# Editing a nanobody against a YlbF family regulator

The nanobody covered a largely helical surface of its target, a YlbF family regulator from Phycisphaerae. Hydrophobic side chains lay there among glutamines and an asparagine, with acidic and basic residues alongside.

Target sequence: MPVDTQQILSEAEKLGQLVATHPAVARFKDAQKAVAGDPEAGRLLQEFDRTLDALGRQEQAGMPVTDAQRMQLESLQTRISSHLKIKALNLAQVEFVDILRKVTQTIQAQVQGTGGGAAQPAPAPASKILM

Starting nanobody: EVQLVESGGGLVQPGGSLRLSCAASGFPPEYRIMSWVRQAPGKGLEWIGRIDSDGLTDYNPSLKSLVTISRDNSKNTLYLQMNSLRAEDTATYYCARDKDNWLFLLDDIDSLDYWGQGTTVTVSS

Backbone model:
Amino acid sequence: MPVDTQQILSEAEKLGQLVATHPAVARFKDAQKAVAGDPEAGRLLQEFDRTLDALGRQEQAGMPVTDAQRMQLESLQTRISSHLKIKALNLAQVEFVDILRKVTQTIQAQVQGTGGGAAQPAPAPASKILM
Amino acid sequence: EVQLVESGGGLVQPGGSLRLSCAASGFPPEYRIMSWVRQAPGKGLEWIGRIDSDGLTDYNPSLKSLVTISRDNSKNTLYLQMNSLRAEDTATYYCARDKDNWLFLLDDIDSLDYWGQGTTVTVSS
């Protein structure tokens, strides 16, 4: 009896609920909340993003990165790397992403079976830290 | 001009090891998320892993035991160490820059905006 799409989505919802109980997901959610509640973290990440976006426009125009811009990036990166809440979020996101990739690869392996070709990693949900 | 140049490919025996290099110029690679991707002959692209500005790595789970990504910021160079190579690891290996600057995003290949030309690794007895 072939299964329909609604049945597949129902099982996917159950899988999602199970994934949501994993300790890495709780750590990721807690880390997101901690950073969102820290105005210094928000300003720092926003400034880093703005600085790199400006460099991207500069690259499109063929302009070289200046020494002043390198010093600014180095300063921002050092402050981000030493910020405990941001560091915790980055680590927790890696664990969360790793789980989602494993789940996706497990699903793909079942679809391809013993006759399957090379699997490609599928994108998994991720979010930037935004203010 | 943004450039990525891979090197270190070649012929290697099964069970052997190889370290690939990616020389970056035209941007400060130490502040970017950088990835390695491979394409076996006749196959699609396979994302290997990435490294962020803090040196934190994230890998394709099917390859995690075989590869290590590292960076030497003094040389603007990214490395891919591969061990216990098998015939199925025969591929063209690319390094690429992620358009996203901060946390790891899971648009693993679709988020890569600049690619190198690739270096070919052949695993054969």
């Amino acid at each position: 009896m072939p299964v329909d799409t609604q049945q597949i989505l129902s099982e996917a919802e159950k899988l999602g609920q199970l994934v949501a109980t994993h300790p890495a997901v709780a750590r990721f959610k807690d880390a997101q909340k901690a950073v969102a509640g820290d105005p210094e973290a928000g300003r720092l990440l926003q400034e880093f993003d703005r600085t790199l976006d400006a460099l991207g426009r500069q690259e499109q125009a063929g302009m070289p990165v200046t020494d002043a811009q390198r010093m600014q990036l180095e300063s921002l990166q050092t402050r981000i790397s030493s910020h405990l809440k941001i560091k915790a979020l980055n680590l927790a996101q890696v664990e969360f992403v790793d789980i989602l990739r494993k789940v996706t690869q497990t699903i793909q392996a079942q679809v391809q079976g013993t006759g399957g070709g090379a699997a490609q990693p599928a994108p998994a949900p991720a979010s930037k830290i935004l203010m | 001009e943004v450039q990525l140049v891979e090197s270190g490919g070649g012929l290697v025996q099964p069970g052997g090891s190889l370290r690939l290099s990616c020389a970056a110029s035209g941007f400060p690679p130490e502040y970017r998320i950088m990835s390695w991707v491979r394409q076996a002959p006749g196959k699609g692209l396979e994302w290997i892993g990435r490294i962020d500005s803090d040196g934190l790595t994230d890998y394709n789970p099917s390859l995690k035991s075989l590869v290590t990504i590292s960076r030497d910021n003094s040389k603007n160079t990214l490395y891919l160490q591969m061990n216990s190579l098998r015939a199925e690891d025969t591929a063209t290996y690319y390094c690429a820059r992620d358009k996203d600057n901060w946390l790891f995003l899971l648009d693993d290949i679709d988020s890569l905006d600049y690619w190198g030309q690739g270096t070919t690794v052949t695993v054969s007895s």

The structures and binding effects described here are computed estimates that experiments would have to confirm. Numbering runs sequentially along each chain, without an antibody scheme. Every edit was made in the binder, and each mutant was compared with the template, the best design up to that point.

## 1. p.Asp54Tyr and p.Asp100Leu

Together, p.Asp54Tyr in CDR2 and p.Asp100Leu in CDR3 were predicted to diminish binding. Binder Asp54 had hydrogen-bonded to target Gln77 and rested against target Ser81, while Asp100 had no stable partner. The mutant could not be placed reliably, so the cause remained unclear, and the template was kept.

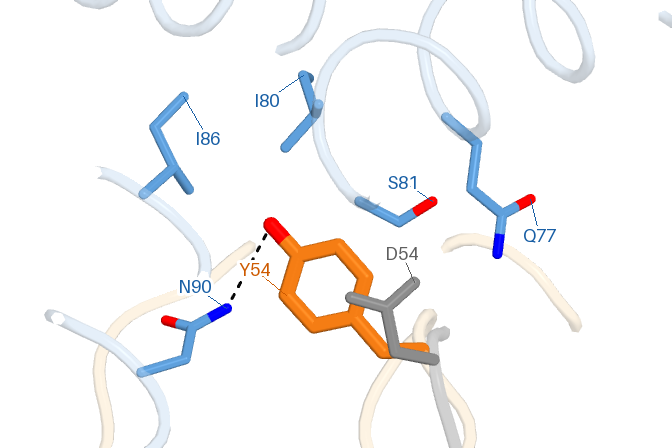
The p.Asp54Tyr edit, with the old side chain gray, the new one orange and target residues, including Gln77 and Ser81, blue. In every panel, a dashed line is a polar contact in that particular model; the text goes by what most predictions agree on, which may be fewer bonds.

## 2. p.Tyr31Met and p.Arg97Glu

With p.Tyr31Met in CDR1 and p.Arg97Glu in CDR3, predicted affinity decreased. The tyrosine had lain against target Leu73, Glu74 and Gln77, and the arginine had formed a salt bridge with target Glu59. Reversing that charge plausibly introduced repulsion, though no dependable pose emerged to show it. Neither edit was retained.

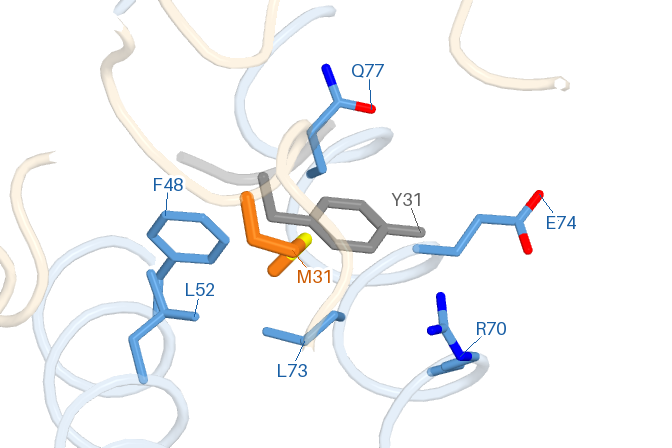
The p.Tyr31Met edit, laid onto the template's pose beside target Leu73, Glu74 and Gln77.

## 3. p.Leu103Phe

The single CDR3 edit p.Leu103Phe was predicted to boost binding greatly. Leucine had touched target Leu89, whereas phenylalanine met target Gln93 and Val94 and made a backbone hydrogen bond to Gln93. The pose shifted, bringing binder Trp102 against target Phe48 and binder Phe104 against target Leu89. The larger ring may thus have reseated the whole loop. This mutant became the template.

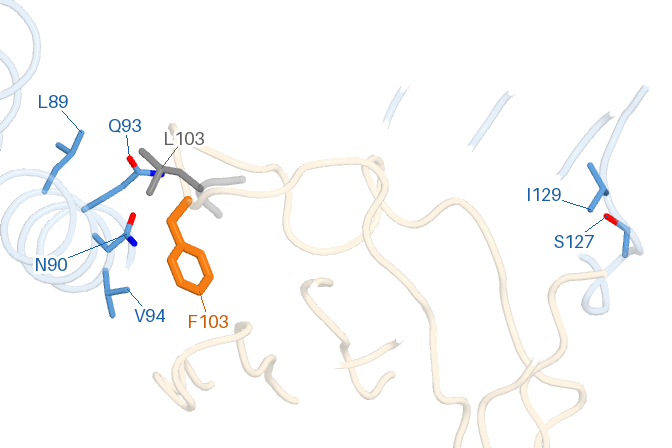
The p.Leu103Phe edit near target Leu89, Gln93 and Val94.

## 4. p.Tyr31Phe, p.Asp54Leu and p.Phe104Pro

Combining p.Tyr31Phe, p.Asp54Leu and p.Phe104Pro increased predicted affinity, and all were carried forward. Binder Phe31 kept the tyrosine's neighbours and added target Phe48. Binder Leu54 traded a hydrogen bond to target Ser81 for packing against target Ile80, Ser81 and Asn90. The CDR3 proline gave up target Leu89 and Gln93 and only grazed Val97. Better nonpolar packing may have outweighed that loss, but no edit was tested alone.

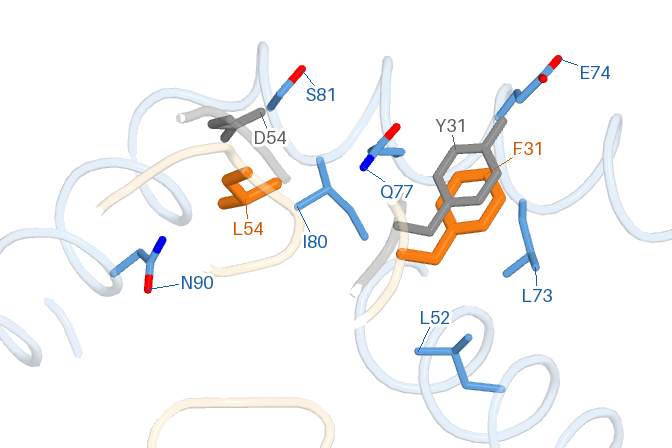
The p.Tyr31Phe and p.Asp54Leu edits with target Leu73, Gln77, Ile80 and Ser81.

## 5. p.Pro28Leu, p.Trp102Phe and p.Ser111Glu

The mutant carrying p.Pro28Leu, p.Trp102Phe and p.Ser111Glu had lower predicted affinity and was set aside. In CDR1, leucine met target Val65 and Arg70 more fully than proline had. In CDR3, Phe102 kept tryptophan's hydrophobic partners and added target Ile86, but lost the hydrogen bond to target Asp49. Binder position 111 had no lasting contact either way. These changes did not single out a cause.

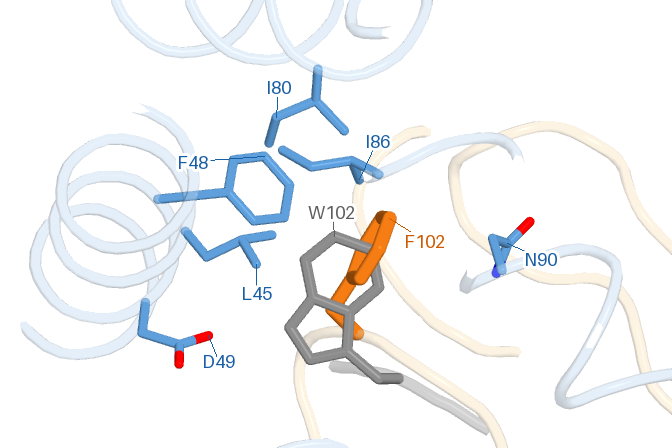
The p.Trp102Phe edit among target Leu45, Phe48, Asp49, Ile80 and Ile86.

## 6. p.Pro28Leu, p.Asn101Gln and p.Trp102Phe

When p.Pro28Leu and p.Trp102Phe came with p.Asn101Gln in CDR3, predicted affinity decreased sharply. The longer amide kept a hydrogen bond to target Asp49 but lost the one to Asp53, and binder Phe102 no longer reached target Leu45. The pose moved, and the salt bridge from binder Arg97 to target Glu59 disappeared, suggesting a disturbance beyond the edited sites. The template stood.

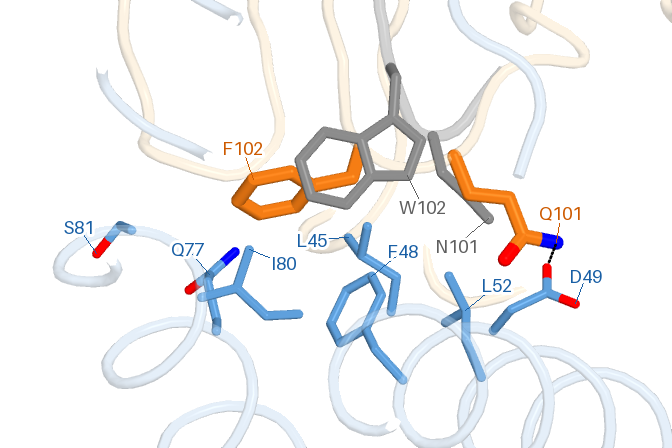
The p.Trp102Phe and p.Asn101Gln edits beside target Phe48, Asp49, Leu52 and Ile80.

## 7. p.Gly26Glu and p.Asp58Pro

The edits p.Gly26Glu in CDR1 and p.Asp58Pro in CDR2 were predicted to diminish binding severely and were dropped. Binder Asp58 had touched target Val94 and paired with target Arg101, a salt bridge that proline cannot form. The glycine had lain near target Glu59, where another acid might be repelled. Without a reliable pose, both explanations stayed tentative.

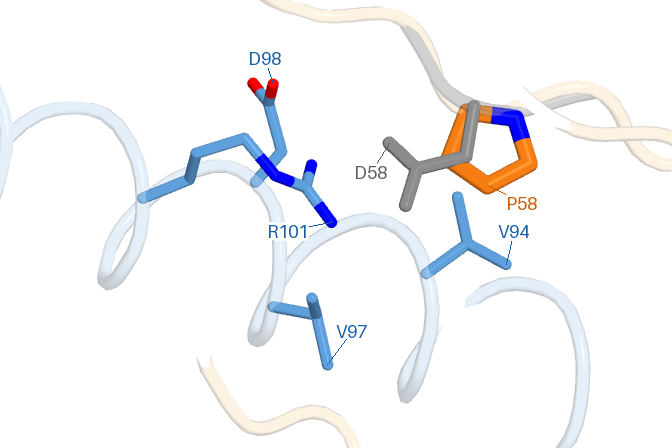
The p.Asp58Pro edit, laid onto the template's pose near target Val94, Asp98 and Arg101.

## 8. p.Phe27Lys, p.Asp58Glu and p.Phe103Ser

Introducing p.Phe27Lys, p.Asp58Glu and p.Phe103Ser brought a large decrease in predicted affinity, leaving the template unchanged. Phe27 in CDR1 had only brushed target Glu59. Glutamate preserved the charge at binder position 58 but lengthened its reach, and serine removed the ring that had met target Val94. Losing that ring was a plausible cost, although the mutant's placement was uncertain.

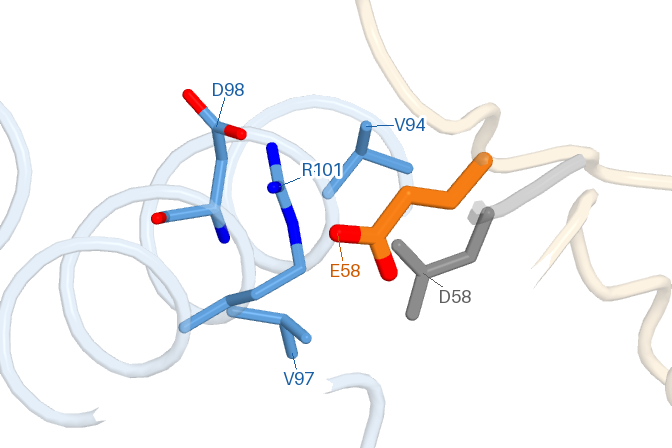
The p.Asp58Glu edit with target Val94, Asp98 and Arg101.

## 9. p.Phe31Tyr and p.Ser53Tyr

The reversion p.Phe31Tyr, paired with p.Ser53Tyr in CDR2, was predicted to diminish binding. With its hydroxyl restored, binder residue 31 lost contact with target Phe48. Binder Tyr53 gained a hydrogen bond to target Asn90 while binder Asp52 lost its own, so the new bond may merely have displaced an existing one. Both edits were discarded.

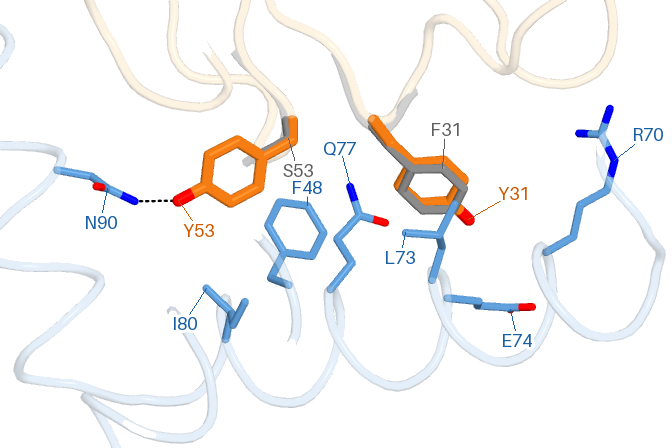
The p.Phe31Tyr and p.Ser53Tyr edits near target Phe48, Gln77 and Asn90.

## 10. p.Phe31Gln and p.Asp113Tyr

After p.Phe31Gln and p.Asp113Tyr, predicted affinity fell steeply, and the template was retained. A flexible polar amide replaced the ring that had rested on target Phe48, Leu73, Glu74 and Gln77. Asp113 in CDR3 had scarcely reached target Ala126, making the lost ring the likelier cause, but there was no trustworthy pose to check.

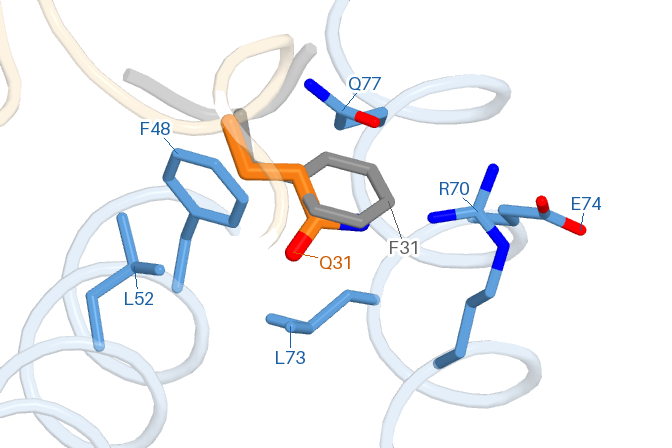
The p.Phe31Gln edit beside target Phe48, Leu73, Glu74 and Gln77.

## 11. p.Leu56Asp, p.Trp102Phe and p.Phe103Leu

The combination of p.Leu56Asp, p.Trp102Phe and p.Phe103Leu left predicted affinity about the same and was not adopted. In CDR2, Asp56 exchanged packing on target Asn90, Leu91 and Val94 for a salt bridge to Lys87 and a hydrogen bond to Asn90. Binder residue 102 lost target Ile80 and Asp49, and residue 103 lost target Val94. The new polar contacts may have offset the thinner packing.

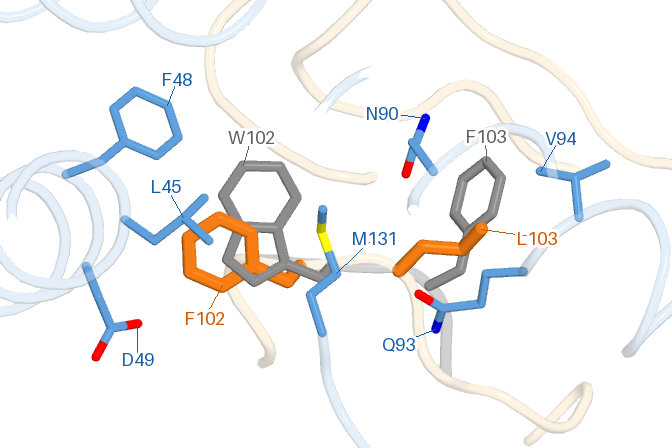
The p.Trp102Phe and p.Phe103Leu edits with target Leu45, Phe48, Gln93 and Val94.

## 12. p.Ser53Val and p.Trp102Phe

Pairing p.Ser53Val with p.Trp102Phe was predicted to boost binding, and both entered the template. Valine kept serine's contact with target Phe48 and its backbone hydrogen bond to target Gln77, while offering a less polar surface. Binder Phe102 lost the bond to target Asp49 but nestled among target Leu45, Phe48, Ile80, Ile86 and Asn90. Binder Phe103 gained target Leu45 and lost its backbone bond to Gln93. Since earlier mutants with p.Trp102Phe had not improved, any benefit from it probably depended on the accompanying edits.

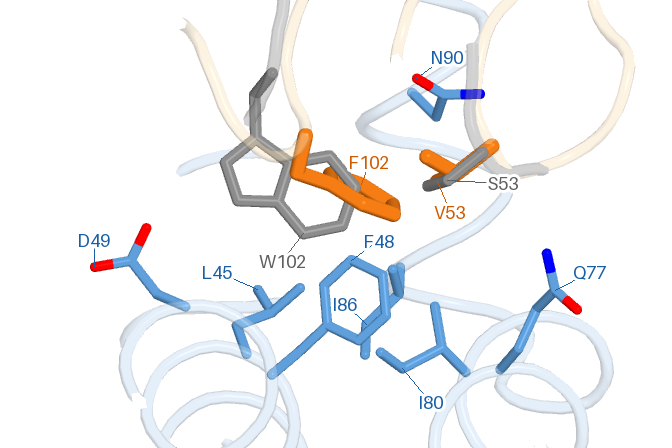
The p.Trp102Phe and p.Ser53Val edits among target Leu45, Phe48, Gln77 and Ile80.

## 13. p.Asn101Val, p.Phe103Ile and p.Leu106Ile

The CDR3 edits p.Asn101Val, p.Phe103Ile and p.Leu106Ile greatly decreased predicted affinity. Valine could not reproduce asparagine's hydrogen bonds to target Asp49 and Asp53. Binder Ile103 met target Val94 and Val97 in place of Leu45 and Leu89, and binder Ile106 lost target Leu100. Even the binder's unedited Phe102 left target Phe48 and Ile80. Each new side chain branched close to the backbone, which may have distorted the loop. None was kept.

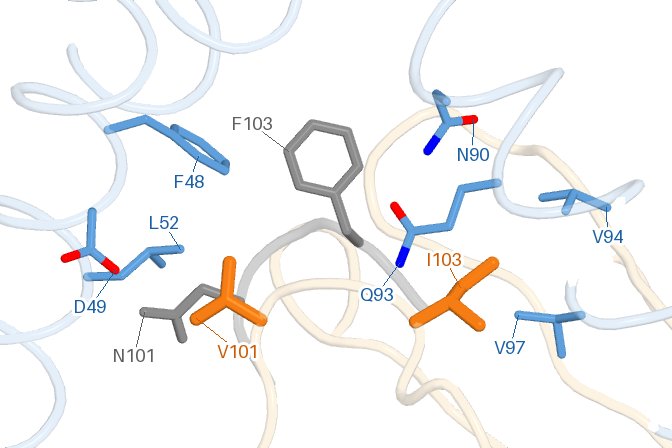
The p.Phe103Ile and p.Asn101Val edits near target Asp49, Leu52, Gln93 and Val94.

## 14. p.Ile33Ala, p.Leu105Ser and p.Ile109Leu

With p.Ile33Ala in CDR1 and p.Leu105Ser and p.Ile109Leu in CDR3, predicted affinity increased, giving a new template. Direct contacts did not explain this: binder positions 33 and 109 had no stable partners, and Ser105 only skimmed target Val97. The loops may have settled differently, since binder Phe27 now met target Glu59, binder Pro104 met target Gln93, and the backbone of binder Phe102 hydrogen-bonded to target Asn90.

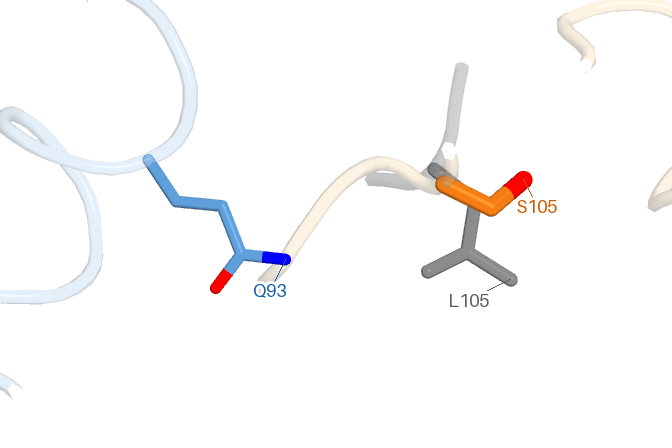
The p.Leu105Ser edit with target Gln93.

## 15. p.Asp52Gln and p.Phe102Asn

The edits p.Asp52Gln in CDR2 and p.Phe102Asn were predicted to diminish binding greatly and were rejected. Glutamine preserved the hydrogen bond to target Asn90. Asparagine bonded to target Asp49 but surrendered the ring's contacts with target Leu45, Phe48 and Ile80. A polar bond was probably poor compensation for uncovering that hydrophobic patch, though the edits were not separated.

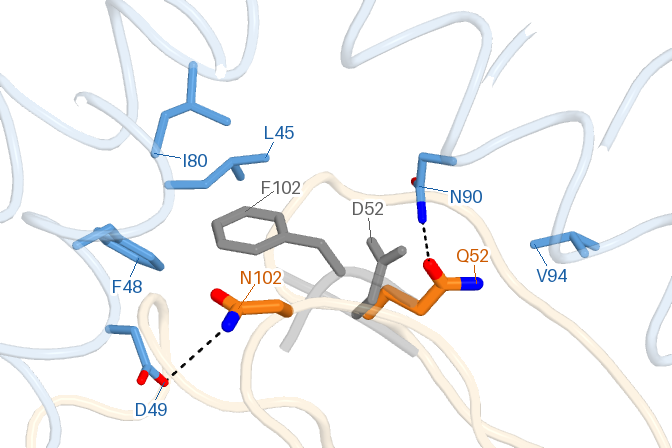
The p.Phe102Asn and p.Asp52Gln edits beside target Leu45, Phe48, Asp49 and Asn90.

## The resulting design

Mutant 14 was the best overall, with far higher predicted affinity than the start and a confidently modelled interface. It carried p.Tyr31Phe, p.Ile33Ala, p.Ser53Val, p.Asp54Leu, p.Trp102Phe, p.Leu103Phe, p.Phe104Pro, p.Leu105Ser and p.Ile109Leu.

Final nanobody: EVQLVESGGGLVQPGGSLRLSCAASGFPPEFRAMSWVRQAPGKGLEWIGRIDVLGLTDYNPSLKSLVTISRDNSKNTLYLQMNSLRAEDTATYYCARDKDNFFPSLDDLDSLDYWGQGTTVTVSS

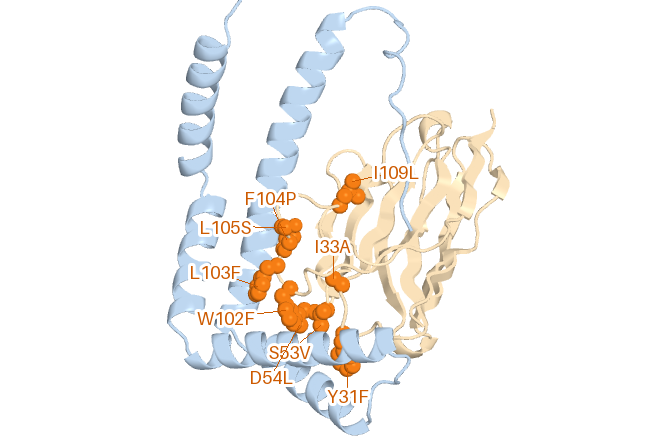
The whole final complex, with the target pale blue, the binder pale orange and side chains that differ from the start as orange spheres.

## What this target wants from a binder

The predictions favored phenylalanines at binder positions 31, 102 and 103, covering target Leu45, Phe48, Leu73, Ile80 and Leu89. Only the gain at 103 was isolated by a single edit. In CDR2, they favored combinations containing moderately sized aliphatic residues, valine at 53 and leucine at 54.

Around this core, the favored designs kept salt bridges from binder Glu30 to target Arg70, binder Arg97 to target Glu59, and binder Asp58 and Asp108 to target Arg101. They also retained the binder's Pro28, Asp52, Asn101 and Leu106.

On the evidence of combined edits, the predictions argued against polar replacements for the binder's interface phenylalanines, tyrosine at 53 or 54, charge reversal at 97, proline or glutamate at 58, and several β-branched residues introduced together in CDR3.